Nanobody design against a Methylobacteriaceae PAS domain S-box-containing protein

Target sequence: MPVRSEEHGPGGIAPGLLQAAVEASGEAILITSAELDEPGPRIEYANPAFTDMTGYELAEVLGRSPRFLQGPRTDRAVLDQLRASLQAGEPARGEAVNYRKDGSTYMVEWLITPVHCGDSQITHWVSAQRDVTDRRGFEDRQSLMVRELHHRVKTLSRRSRPC

Starting nanobody: QVQLQESGGGLVQAGGSLRLSCAASGRTSSIFLMGWFRQAPGKEREFVATVVWSIGIPVYADFVKGRFTLSRDNAKNMVYLQMNSLKPEDTAVYYCGAMLKGRTDALDPDNYYWGQGTQVTVSS

The site on this PAS domain protein centred on target residues L58 to R64, which run from a helix into a loop, and on the neighbouring stretch from R42 to Y45. All three CDRs of the starting nanobody met around target L62. Numbering is sequential along each chain and follows no antibody scheme. All structures were modelled, and the effects on binding were predicted from them rather than measured.

The first candidate carried F32L in CDR1, where the phenylalanine lay against target L62 and G63. Once the mutation was introduced, the predicted interaction weakened sharply. The nanobody could no longer be placed reliably, so there were no new contacts to read, but leucine may be a poor substitute for a flat ring over the exposed backbone of a glycine.

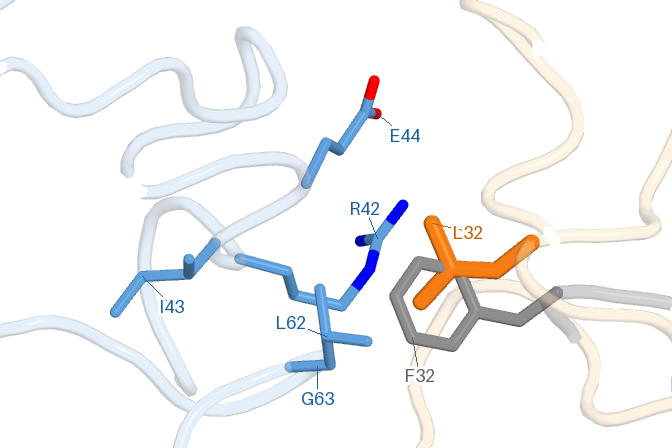
Binder F32L, with the old side chain in gray, the new one in orange, and target R42, I43, E44, L62 and G63 in blue. These views use one predicted model apiece and draw its polar contacts as dashes; only those that persist from model to model count as bonds in the text.

L33I changed the adjacent CDR1 residue, which rested on target L62. Predicted affinity decreased relative to the parent sequence. The isoleucine only grazed L62, and its branch close to the backbone may have fitted this position poorly.

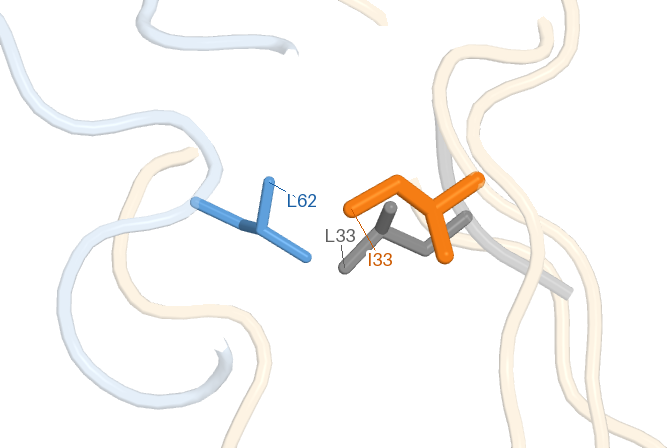
Binder L33I beside target L62.

S54N replaced a CDR2 serine that hydrogen bonded to target E44. With this mutation, the modelled complex was weaker. Asparagine made only marginal contact with E44. It can also donate a hydrogen bond, but its extra length probably put the donor out of position.

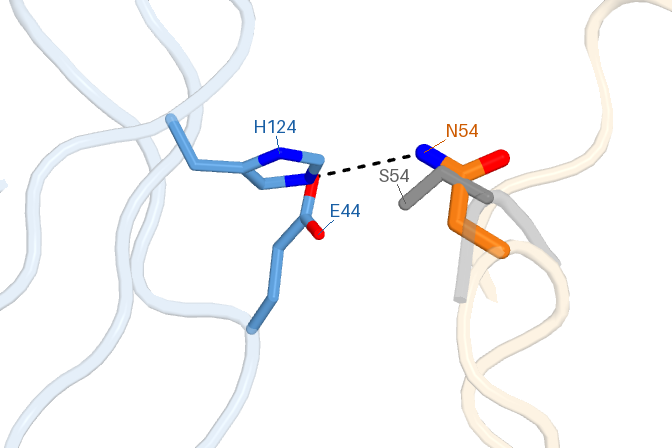
Binder S54N with target E44 and H124.

T104F altered a CDR3 threonine that sat against target G63 and R64. Once it was introduced, the predicted interaction strengthened. The phenylalanine kept the same partners, while binder D105 gained contact with target E60 and a backbone-to-backbone hydrogen bond with target L62. The broad ring may have covered the glycine and the arginine side chain better, settling CDR3 against the target loop. T104F was carried forward into the parent sequence.

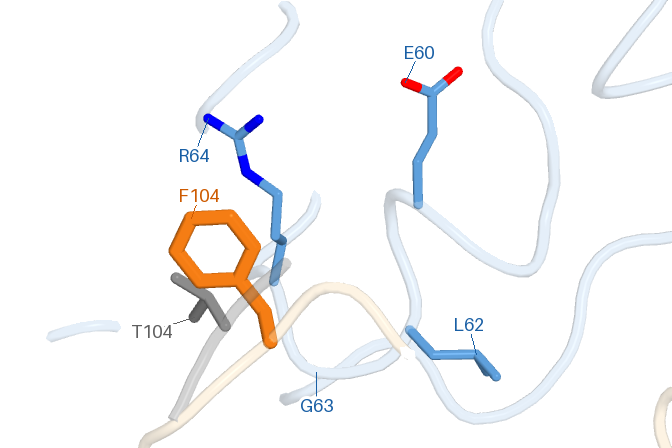
Binder T104F with target E60, L62, G63 and R64.

V52Y changed a CDR2 valine nestled against target E44 and L62. Computed affinity fell far below that of the parent sequence. No dependable binding arrangement emerged, and a likely explanation is that tyrosine was too large for the space valine had filled.

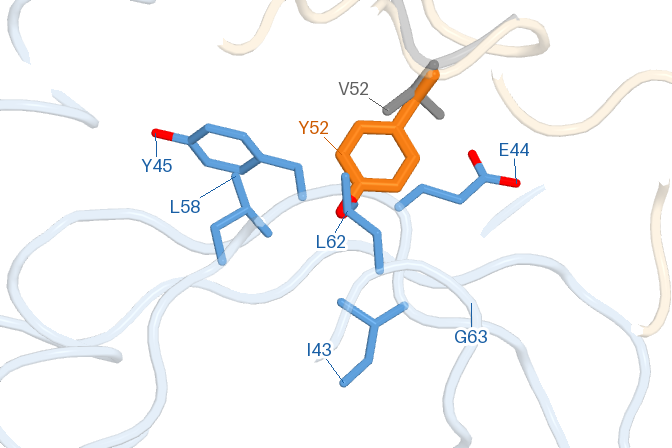
Binder V52Y laid onto the earlier design's pose, with target I43, E44, Y45, L58, L62 and G63.

F32L was then tried in the T104F background, where binder F32 still touched target L62 and G63. The modelled complex was much weaker, and its geometry was again uncertain. The gain in CDR3 apparently could not make up for losing the CDR1 ring.

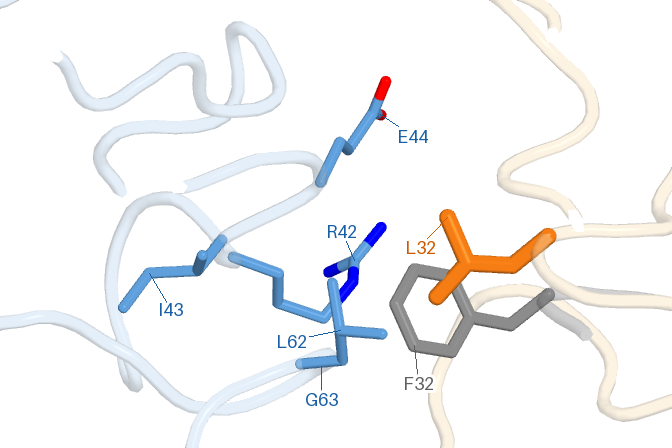
Binder F32L with target R42, I43, E44, L62 and G63.

L107W enlarged a CDR3 leucine that leaned on A59 in the target helix. With tryptophan in place, the predicted interaction remained about the same. The ring touched target E57 and E60 as well as A59, which suggests that there was room here but little to gain from covering acidic side chains. The parent sequence kept its leucine.

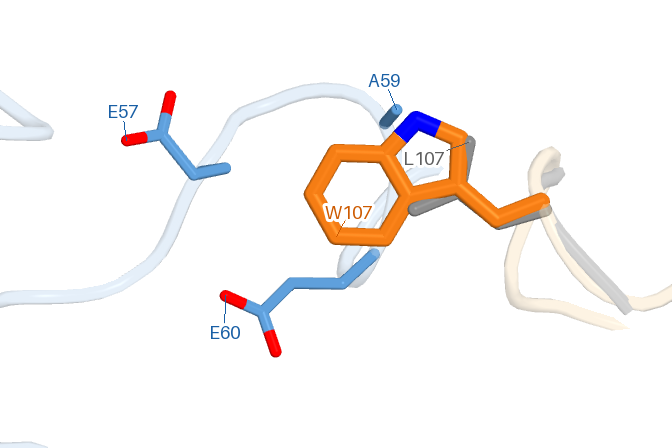
Binder L107W with target E57, A59 and E60.

F32Y added a hydroxyl to the binder ring that contacted target L62 and G63. Expected affinity dropped steeply relative to the parent sequence. The candidate had no trustworthy pose, so the cause is conjectural: the hydroxyl may have lacked room, or been buried without a hydrogen bond partner.

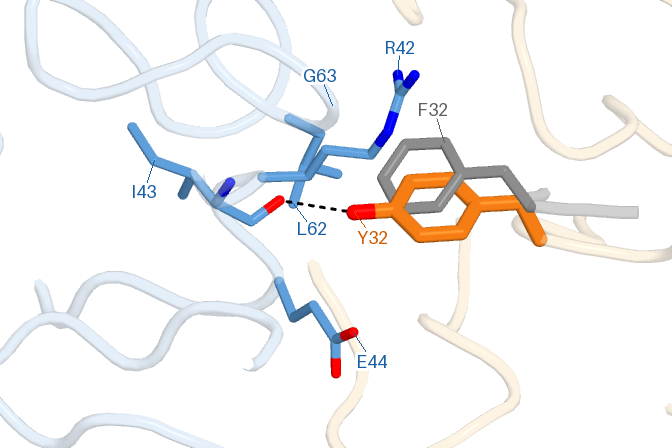
Binder F32Y with target R42, I43, E44, L62 and G63.

S54G removed the binder side chain that hydrogen bonded to target E44. The resulting complex was predicted to be far weaker. Glycine scarcely reached E44, and although binder F32 gained contact with that residue, binder D105 lost its contact with target E60. Together with S54N, this pointed to the serine's hydrogen bond as important, and glycine may also have loosened CDR2.

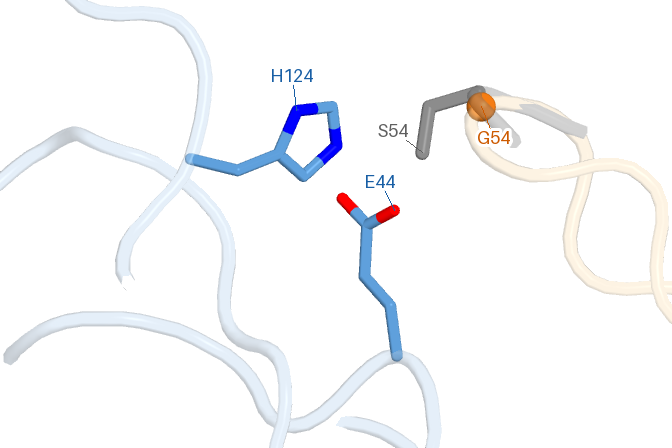
Binder S54G with target E44 and H124.

G102Y put a large side chain on a CDR3 glycine that only brushed target R42. Once it was introduced, the computed interaction weakened greatly. Tyrosine likewise did no more than brush R42. Binder F32 gained contact with target E44, and binder K101 no longer held its positive charge near that of R42, but binder D105 lost both its contact with target E60 and its backbone hydrogen bond with target L62. The glycine probably permitted a loop shape that kept D105 in place.

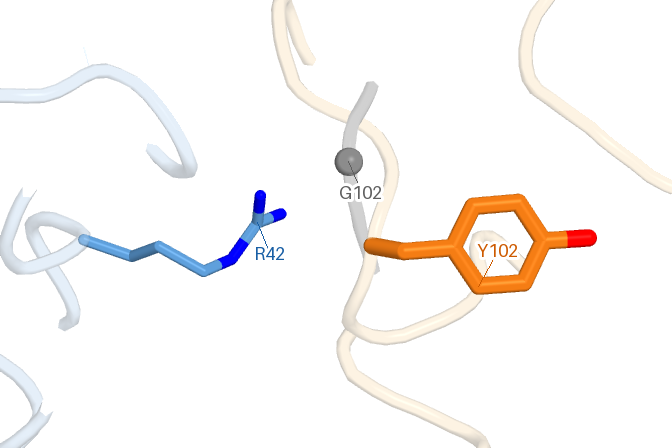
Binder G102Y near target R42.

A106R replaced a CDR3 alanine that fitted against target A59 and shared a backbone hydrogen bond with it. Predicted affinity was far lower than for the parent sequence. The nanobody's position on the target became uncertain. Despite the target glutamates nearby, there was probably no room for arginine where the two backbones came so close.

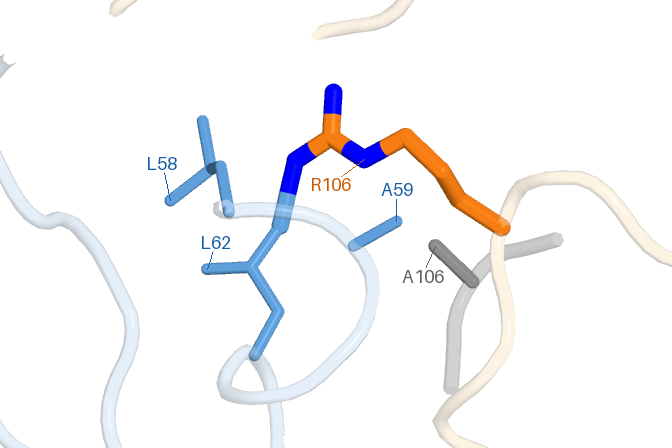
Binder A106R with target L58, A59 and L62.

L33A shortened the CDR1 leucine that rested on target L62. With this mutation, the modelled complex was tighter. Alanine made no consistent contact with the target, but binder F32 now also lay against target E44. That contact had appeared in the poorly performing S54G and G102Y candidates too, so it does not explain the gain alone. Since isoleucine had fared worse than leucine, a small, unbranched residue may have eased crowding and let its neighbours settle. L33A joined T104F in the parent sequence.

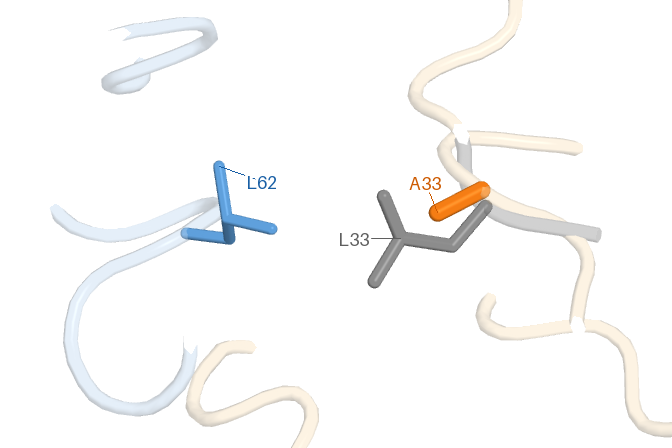
Binder L33A beside target L62.

L107Y changed the binder leucine that by now touched target A59 and E60. Once it was introduced, the predicted interaction was essentially unaltered. Tyrosine kept those contacts and added packing and a hydrogen bond with target E57. Such a bond may gain little if it merely replaces bonds to water, and the mutation was not retained.

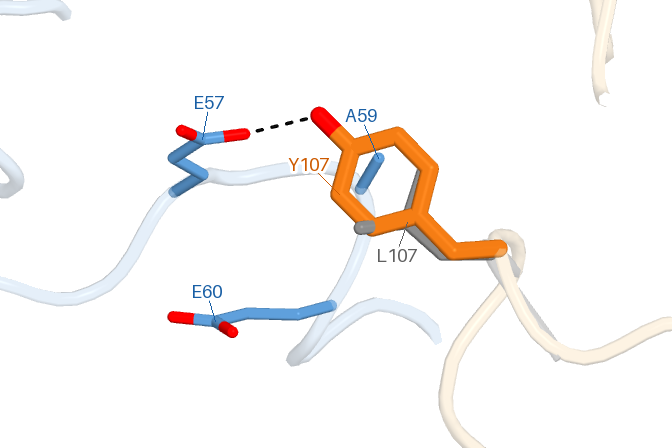
Binder L107Y with target E57, A59 and E60.

S54F substituted an aromatic ring for the binder serine that hydrogen bonded to target E44. Computed affinity decreased greatly relative to the parent sequence. The phenylalanine lay against target H124 and the bond to E44 was gone. As with asparagine and glycine, losing that bond was the likely cost, and the new packing did not offset it.

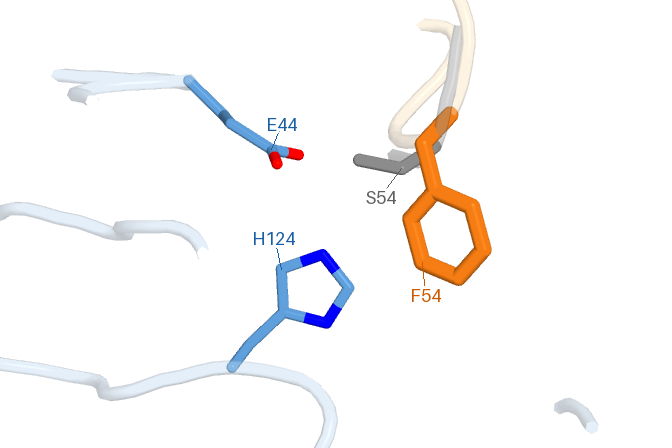
Binder S54F with target E44 and H124.

F32Y was tried on the parent sequence carrying L33A+T104F, in which binder F32 touched target R42, E44, L62 and G63. The complex was predicted to be much weaker and could not be modelled with confidence. Shrinking the neighbouring residue had apparently not made the hydroxyl acceptable.

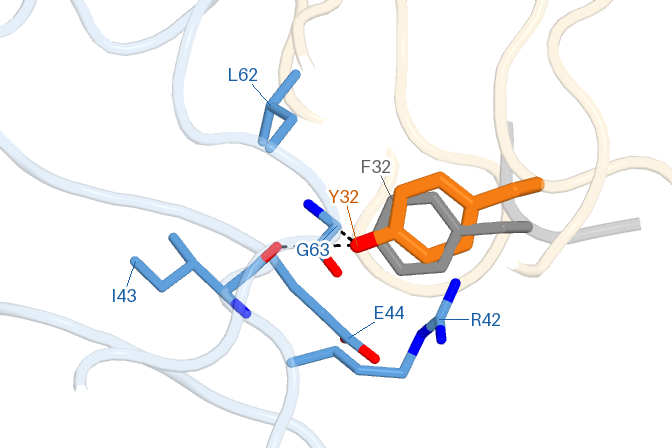
Binder F32Y with target R42, I43, E44, L62 and G63.

The best design was L33A+T104F. It was predicted to bind far better than the starting nanobody, and its interface was modelled with confidence.

Final nanobody: QVQLQESGGGLVQAGGSLRLSCAASGRTSSIFAMGWFRQAPGKEREFVATVVWSIGIPVYADFVKGRFTLSRDNAKNMVYLQMNSLKPEDTAVYYCGAMLKGRFDALDPDNYYWGQGTQVTVSS

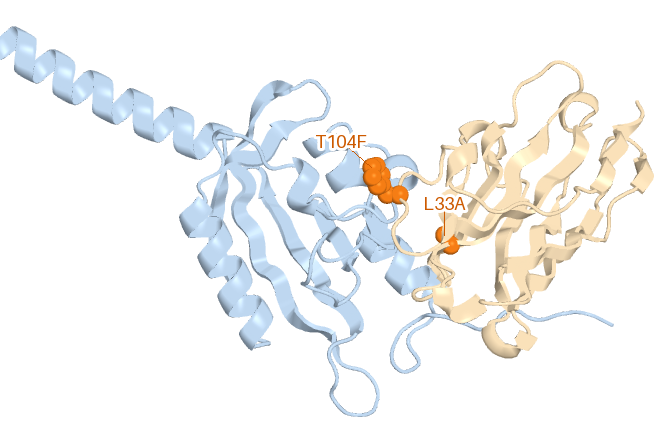
The whole final complex, with the target in pale blue, the binder in pale orange, and the side chains changed by L33A+T104F as orange spheres.

Overall, the predictions favored a binder that surrounded target L62 and G63 with closely fitting nonpolar side chains. Binder position 32 called for phenylalanine, as leucine and tyrosine each did badly in both backgrounds tried. Phenylalanine was also preferred to threonine at binder position 104, over target G63 and R64, and alanine was preferred to leucine or isoleucine at binder position 33. The favored polar anchors were the hydrogen bond from binder S54 to target E44 and the backbone bonds from binder D105 and A106 to target L62 and A59, respectively. Binder F47, I55, I57 and V59 supplied further packing but were never varied, nor was K101, which remained near the like charge of target R42.

The predictions argued against replacing binder S54, and against bulky residues in place of binder V52, G102 or A106. Binder position 107 accepted leucine, tryptophan or tyrosine about equally, so reaching for target E57 brought no expected gain in affinity.